User: The target is the Arabidopsis thaliana BTB/POZ domain-containing protein At4g08455, and the binder is an antibody Fv.

Target sequence: MRCISCREEYLPRNAGTCKECYVEAGETEEELKREIDDLKAKVAFLRLSSSLDHGTSSTSRSFTDVVLIASEDNAGSPPIPAHKSVLVSRSPVFKAMLENEMEESLSGTIKISDVSYDALRTFVYYLYTAEACLDEQMACDLLVMSEKYQVKHLKSYCERFLVTKLSPDNSLMTYAFAHQHNAKHVLDAALSQIVENMDKLTKREEYMELVEKDPRLIVEIYEAYLSKQVNTAAGGTSTSKTS

Starting design: VH: EVQLVESGAEVKKPGSSVKVSCKASGGTFSSYTISWVRQAPGQGLEWMGRIIPIFGTAKYAQKFQGRVTITADESTSTAYMELSSLRSEDTAVYYCARNPLFYYKHGFDYWGQGTTVTVSS VL: QSALTQPASVSGSLGQSVTISCTGTSSDVGGHNYVHWYQQHPGKAPNLMIYDVSRRSGVSNRFSGSKSGNTASLTISGLQAEDEADYYCSSYTDSSKWVFGGGTKLTVL

The predicted pose of the binder on its target:
């Protein structure tokens, strides 16, 4: 019986894996688990979620010195208290805003338009914790905010989520959205979906609407399609049969 | 939250035009579409058309082709619907409604409060 | 113009269940189309309850959607007085247009 890992012959005790490779995999797994635990401990130490705890931890150490307001939210949204030091450390845009004695630095109030209270609260929570609860719309909202405030870590997180939600049905609009908001990973993934479903998608009204918006985006789609066709033809003519 | 706020009620004469606005707030305007749906008194919902703001283009129901124009202004997060050559049958409440980026899978998740348009002599 | 057929009215007693049907064709319900459900109380805008077969966040688990063939169904269990409203289905058709059903008035007895 041959080990599927090292290909050495062995007596069958573990289906397809020899004892030595099984032990080595187990040791590697334990080492990785210890590394993960160490990293989790470091993250727990560095995470600032206790600064946002509103339960019984209302201590004299809150020390918030700025508020953020979702200025267009219809609920008359409550201000979100925050720390200038956290905002500055996570965002070059907040750093420029708060260090240069702009109105926001002096007033202690940052008004943010075109965002819901829930999106703004989630955005602020992410700056403290690197965690966010996403759905498709929240991911779009936070992606736009992360680009505006140059929070690259959040932008990447939102992009990975949106890629998992791609389908042929949404690929044309997602492509345009990603292009407008400089979301390269989403852009590339949407382009692949379009190319793979070209015959269906070119018949949709949204395709002609994309042509009207920006013909250069259509050129990019066709260049990617032609590149795939050339690579398929070149690979299909491979001469591996001589072996 | 996302909110859609429409312009106020209008009383119009036959043959005139009406333009209704729909200001979106609390969301990313470029990530969704805006549809216009009307409801005559005692009647059902009737889709009139939609605009995709990221494309800047509109599509209309056959019934309204030639009489309706839907536009959007991304800088103000506002959509507009203009209906021309008004008739008494156009008396209705006009709603704006949005779809998110994955629009036909998610339906119309947020609606304006409705704009009453009355067409009478 | 309504392309989807709903019953004009349905009724049920408090605590019972009712089902509202939405019938179309393979180009608007039966294919890969998604059917959505809205509740509308008098004088108010429609409110999305079900998108495809999924319940919108914050909607009671008494509401459920299903689809079989060319018919989508909204089922409301444990009827309460506040469920009395008009209910509409909608879909995005293969011709890239939205359509609504004619609406169903639910009466709670």
């Amino acid at each position: 019986m041959r080990c599927i890992s090292c290909r050495e012959e062995y007596l069958p005790r573990n289906a397809g894996t020899c004892k030595e490779c099984y032990v080595e995999a187990g040791e590697t797994e334990e080492e990785l688990k210890r590394e993960i635990d160490d990293l989790k401990a470091k993250v727990a130490f560095l995470r600032l979620s206790s600064s946002l705890d509103h339960g019984t931890s209302s201590t004299s150490r809150s020390f918030t010195d700025v508020v953020l307001i979702a200025s267009e939210d219809n609920a008359g949204s409550p201000p979100i208290p925050a720390h200038k030091s956290v905002l500055v450390s996570r965002s070059p845009v907040f750093k420029a805003m708060l260090e240069n004695e702009m109105e926001e630095s002096l007033s202690g109030t940052i008004k943010i338009s075109d965002v819901s209270y829930d999106a703004l609260r989630t955005f602020v929570y992410y700056l403290y914790t690197a965690e966010a609860c996403l759905d498709e719309q929240m991911a779009c909202d936070l992606l736009v905010m992360s680009e505006k405030y140059q929070v690259k870590h959040l932008k990447s997180y939102c992009e990975r989520f949106l890629v998992t939600k791609l389908s042929p049905d949404n690929s044309l609009m997602t492509y345009a959205f990603a292009h407008q908001h400089n979301a390269k990973h989403v852009l590339d993934a949407a382009l692949s979906q379009i190319v793979e479903n070209m015959d269906k998608l070119t018949k949709r009204e949204e395709y002609m609407e994309l042509v009207e918006k920006d013909p250069r985006l259509i050129v990019e789609i066709y260049e990617a399609y032609l590149s795939k066709q050339v690579n398929t033809a070149a690979g299909g003519t491979s001469t591996s049969k001589t072996s | 939250e996302v909110q859609l706020v429409e312009s106020g009620a209008e009383v119009k004469k036959p043959g005139s035009s009406v333009k209704v606005s729909c200001k979106a707030s609390g969301g990313t305007f470029s990530s969704y579409t805006i549809s216009w749906v009307r409801q005559a008194p005692g009647q059902g919902l009737e889709w009139m058309g939609r605009i995709i703001p990221i494309f800047g283009t509109a599509k209309y129901a056959q019934k309204f082709q030639g009489r309706v124009t839907i536009t959007a202004d991304e800088s103000t997060s506002t959509a507009y619907m203009e209906l021309s050559s008004l008739r008494s049958e156009d008396t209705a409440v006009y709603y704006c409604a949005r779809n998110p980026l994955f629009y036909y899978k998610h339906g119309f998740d947020y609606w304006g409060q409705g704009t009453t348009v009355t067409v009478s002599s | 113009q309504s392309a989807l057929t709903q019953p004009a009215s349905v009724s049920g007693s408090l605590g019972q269940s009712v089902t509202i049907s939405c019938t179309g064709t393979s180009s608007d319900v039966g294919g890969h189309n998604y059917v959505h459900w809205y509740q509308q109380h008098p004088g108010k805008a429609p409110n999305l309850m079900i998108y495809d077969v999924s319940r919108r966040s914050g909607v009671s688990n008494r509401f459920s959607g299903s689809k079989s063939g060319n018919t989508a169904s909204l089922t409301i269990s444990g009827l309460q007085a506040e469920d009395e409203a008009d209910y509409y289905c909608s879909s995005y058709t293969d011709s890239s247009k939205w359509v609504f059903g004619g609406g169903t008035k639910l009466t709670v007895l």

How does this design sit on the target?

Advisor: Mostly through its heavy chain. With each chain numbered sequentially, heavy Ile52, Ile54 and Phe55 cover a helical patch around target Met173, Ala176 and Phe177. Heavy Arg50 and Lys59 form salt bridges with target Glu209 and Glu205, while heavy Thr28 and light Tyr92 hydrogen-bond to target Asp141 and Glu206, respectively. All these complexes are computed models, so every binding outcome is a prediction rather than a measurement.

User: What does heavy T57L do?

Advisor: The mutant ranks far lower than the start. Heavy Thr57 hydrogen-bonds to target Glu209 and rests against Glu212. Leucine has no hydroxyl to offer this acidic surface, a plausible cause, though the mutant cannot be placed reliably enough to tell.

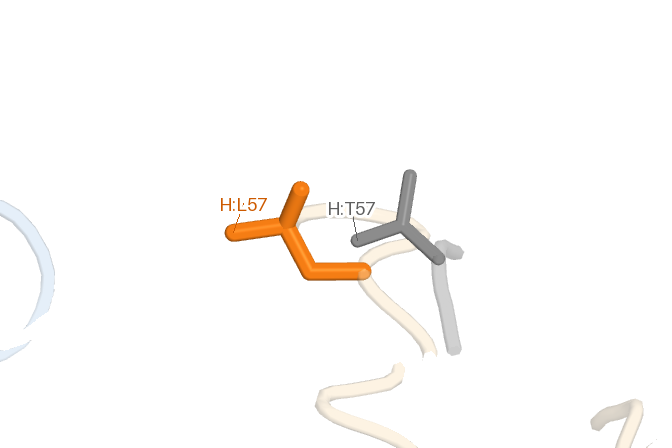
Heavy T57L, with the old binder overlaid on the new pose, the old side chain gray and the new orange; target residues, otherwise blue, are too distant to appear. Throughout, dashed lines are the polar contacts of just the one model drawn; the description keeps to bonds found in a majority of the models.

User: And heavy F55Y?

Advisor: It also ranks far lower. Heavy Phe55 lies among target Met173, Ala176 and Leu210, bordered by Glu206, Glu209 and Lys213. An added hydroxyl may be costly to bury there, but the model yields no trustworthy arrangement to confirm that.

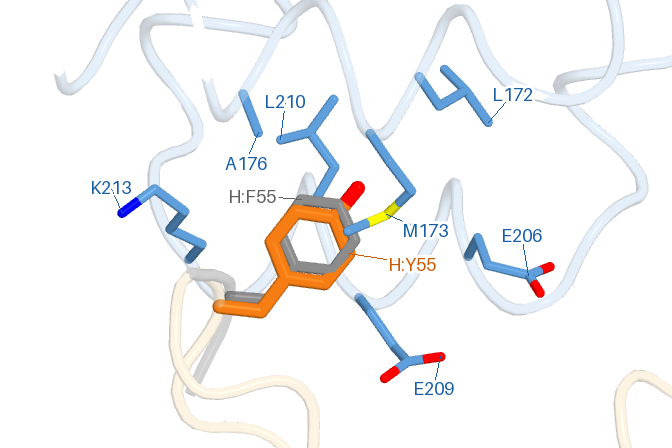
Heavy F55Y with target Met173, Ala176 and Leu210.

User: How does light H36S fare?

Advisor: This one ranks far higher and becomes the working design. Neither histidine nor serine here keeps contact with the target. Elsewhere, hydrogen bonds appear from heavy Glu74 to target Gln180, heavy Tyr103 to target Glu136, and heavy Tyr104 to the backbone of target Asp169, although heavy Phe55 leaves target Lys213. The smaller residue may let heavy CDR3 settle differently.

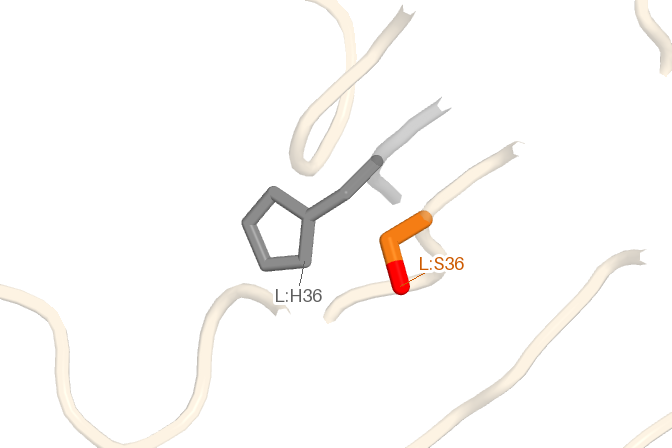
Light H36S, with no target residue near enough to draw.

User: What about light R55K with light D94S?

Advisor: The pair ranks lower than the working design. Neither position engages the target steadily, before or after. Hydrogen bonds from heavy Glu74 to target Gln180 and light Ser96 to target Glu206 disappear, so the cost may be indirect.

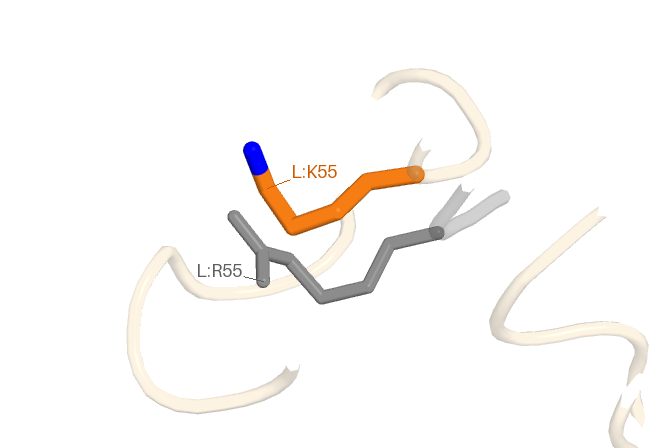
Light R55K, with no target residue in range.

User: Suppose the heavy chain takes I54E, F55W and R98S?

Advisor: That ranks far lower. Heavy Glu54 hydrogen-bonds to target Gln180 but gives up isoleucine's packing against target Ala176 and Phe177. Heavy Trp55 keeps most of phenylalanine's neighbors, while heavy Ser98 loses arginine's hydrogen bond to target Gln137. Putting charge beside a nonpolar patch could hurt, but no substitution is isolated.

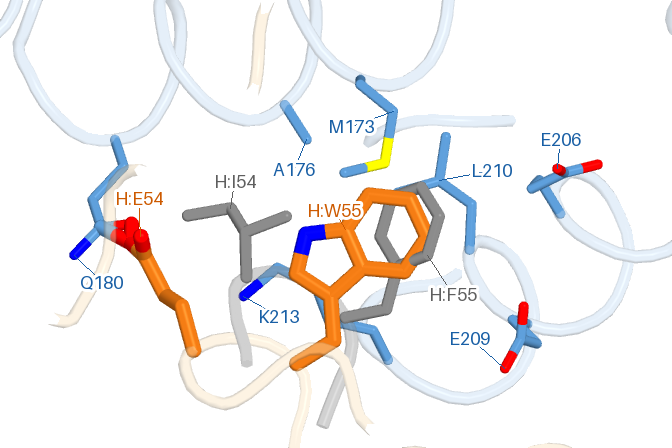
Heavy F55W and I54E with target Met173, Ala176, Gln180 and Leu210.

User: What comes of heavy F55L and N99S plus light R55K?

Advisor: A slightly higher rank, and all three carry forward. Heavy Leu55 keeps target Met173, Glu209 and Leu210, gains Lys213, and lets go of Ala176 and Glu206, so a smaller hydrophobic residue seems tolerable. The other two positions have no lasting target contact either way, and the contacts do not explain the gain.

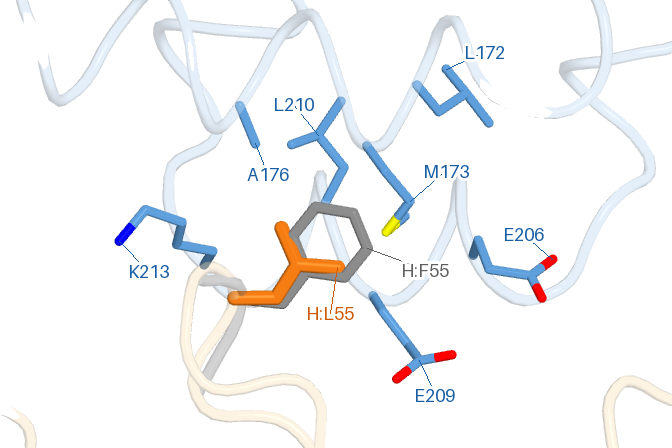
Heavy F55L with target Met173, Glu209, Leu210 and Lys213.

User: How about heavy G27N, S31Y and Y104F?

Advisor: Together they rank lower. Heavy Asn27 and Tyr31 both hydrogen-bond to target Asp141, while heavy Thr28 loses its own bonds to it, and heavy Ser31's bond to target Gln137 goes too. Heavy Phe104 meets target Met173 and Glu206 as tyrosine does. The new bonds may simply displace a better arrangement.

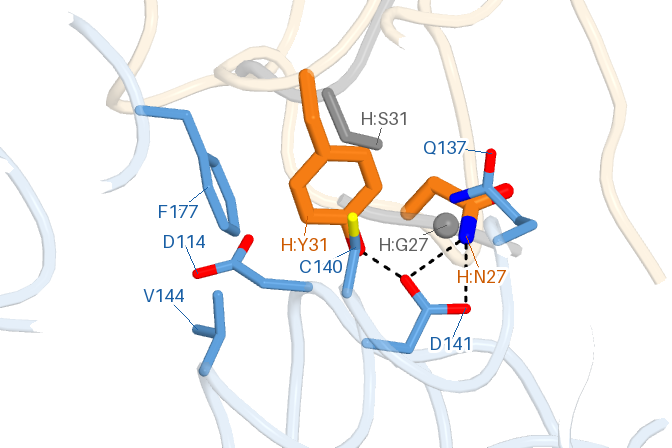
Heavy S31Y and G27N with target Gln137, Asp141 and Phe177.

User: And heavy S31L, Y32K, T57H and K59N?

Advisor: This mutant ranks lower too. Heavy Leu31 touches target Gln137 without serine's hydrogen bond, and heavy Lys32 finds no steady partner. Heavy His57 bonds to target Glu212 instead of Glu209, and heavy Asn59 reduces the salt bridge with target Glu205 to a hydrogen bond. Poorer polar pairing may contribute, though the effects cannot be separated.

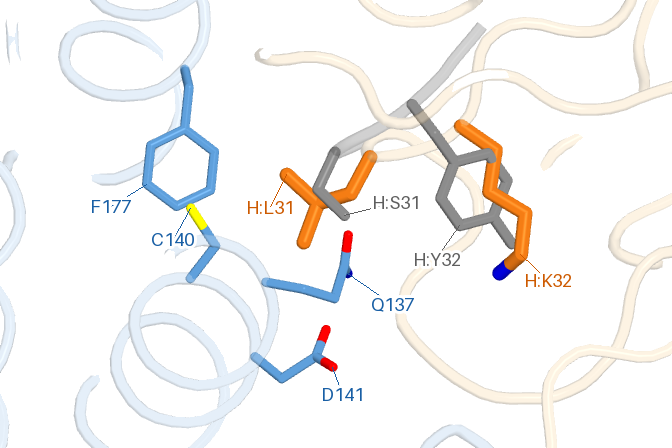
Heavy S31L and Y32K with target Gln137, Cys140, Asp141 and Phe177.

User: What happens with heavy L55F, K59R and L101I plus light K97R?

Advisor: It ranks slightly higher, making it the working design. Restored heavy Phe55 adds target Leu172, Ala176 and Glu206 to leucine's contacts. Heavy Arg59 keeps the salt bridge to target Glu205 and adds one to Glu212. Heavy Ile101 lies against target Met173 and Phe177 as leucine does, and light Arg97 just grazes target Glu205. Fuller packing and wider charge pairing may share the credit.

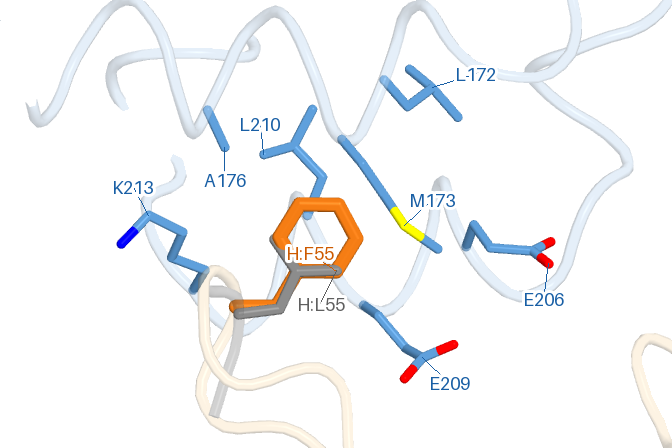
Heavy L55F with target Leu172, Met173, Ala176 and Glu206.

User: Where do heavy G27R, F102M and Y104E land?

Advisor: Lower than the working design. Heavy Arg27 gains a salt bridge to target Asp141, and heavy Met102 keeps most of phenylalanine's contacts. Heavy Glu104, however, loses tyrosine's packing against target Met173 and its hydrogen bonds to target Asp169 and Glu206. A carboxylate probably suits those acidic neighbors poorly, though it is not tested alone.

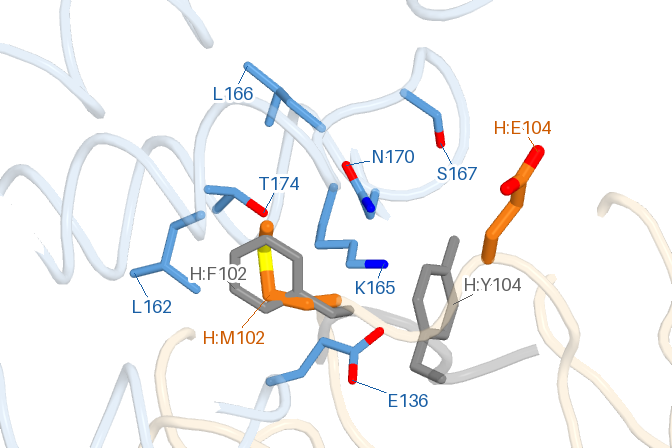
Heavy F102M and Y104E with target Glu136, Leu162, Lys165 and Ser167.

User: What about heavy I52M with light R97K?

Advisor: The mutant ranks lower. Heavy Met52 retains target Met173 and reaches Glu206, but heavy Thr33 loses target Met173, and heavy Phe55 loses target Leu172 and Glu206. Light Lys97 drops a faint contact with target Glu205. The longer methionine may disturb its neighbors.

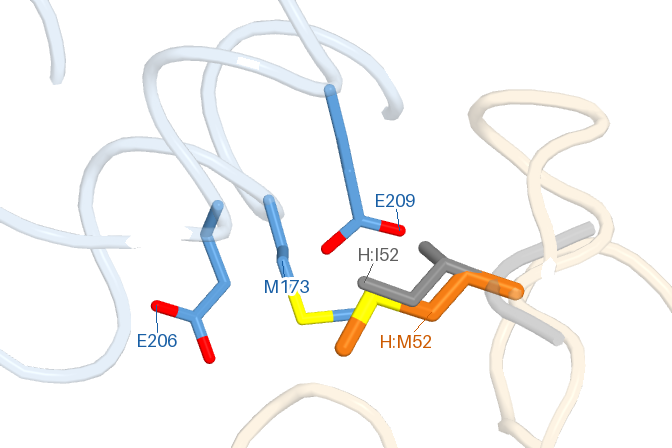
Heavy I52M with target Met173, Glu206 and Glu209.

User: And heavy G56D with light R97K?

Advisor: The rank is essentially unchanged, so the working design stays. Heavy position 56 has no stable target contact as glycine or aspartate, and light Lys97 gives up only that glancing touch. Some contacts shift elsewhere, with little net effect. This points toward I52M as the previous mutant's problem.

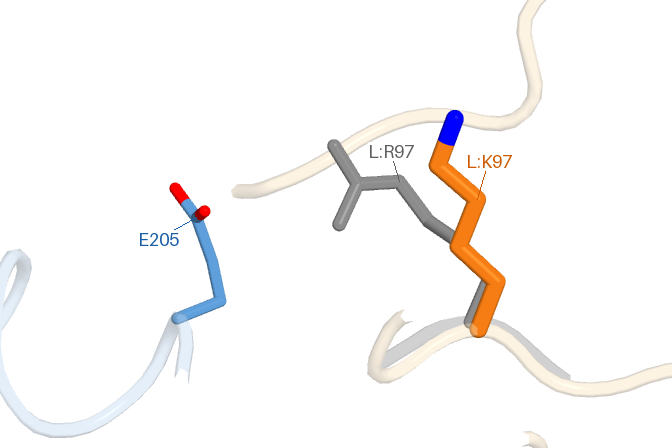
Light R97K with target Glu205.

User: How do light D94E and R97K compare?

Advisor: They rank about level and are not kept. Light Asp94 and Arg97 only brush target Arg204 and Glu205, respectively, and losing those contacts appears to matter little.

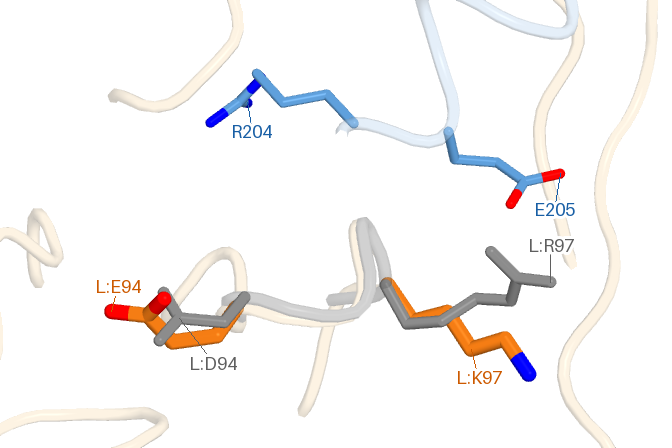
Light D94E and R97K with target Arg204 and Glu205.

User: What do heavy R50N, I54F and F102R do?

Advisor: They rank far lower, with no dependable placement on the target. In the working design, heavy Arg50 pairs with target Glu209, heavy Ile54 fits against target Ala176 and Phe177, and heavy Phe102 against target Cys140, Leu162 and Thr174. Removing a charge, adding bulk or burying a new charge could each be responsible.

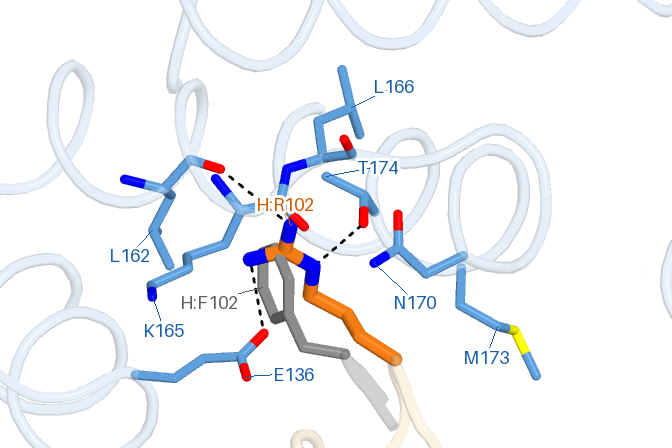
Heavy F102R with target Glu136, Leu162, Lys165 and Thr174.

User: Which design is best overall?

Advisor: The one carrying heavy K59R, N99S and L101I with light H36S, R55K and K97R. It ranks far higher than the start, and its interface is predicted with confidence.

Final design: VH: EVQLVESGAEVKKPGSSVKVSCKASGGTFSSYTISWVRQAPGQGLEWMGRIIPIFGTARYAQKFQGRVTITADESTSTAYMELSSLRSEDTAVYYCARSPIFYYKHGFDYWGQGTTVTVSS VL: QSALTQPASVSGSLGQSVTISCTGTSSDVGGHNYVSWYQQHPGKAPNLMIYDVSKRSGVSNRFSGSKSGNTASLTISGLQAEDEADYYCSSYTDSSRWVFGGGTKLTVL

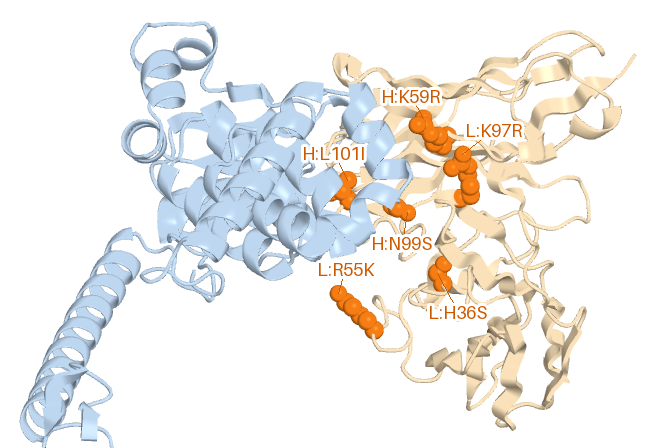
The final complex, with the target pale blue, the binder pale orange and side chains that differ from the start as orange spheres.

User: What does this target want from a binder?

Advisor: The predictions favor a hydrophobic center with polar edges. Heavy Ile52, Ile54, Phe55 and Ile101 cover the patch around target Met173 and Phe177, with heavy Phe102 alongside. Heavy Arg50, Thr57 and Arg59 supply positive charge and a hydroxyl to the acidic stretch of target Glu205, Glu209 and Glu212. Small polar heavy Thr28 and Ser31 bond to target Asp141 and Gln137, and heavy Tyr104 links target Asp169 and Glu206. Serine at light 36 gives the clearest predicted gain, apparently indirectly.

The models disfavor tyrosine at heavy 55 and leucine at heavy 57. Less certainly, because those substitutions come in groups, they also disfavor acidic residues at heavy 54 and 104, methionine at heavy 52 and bulky side chains at heavy 31.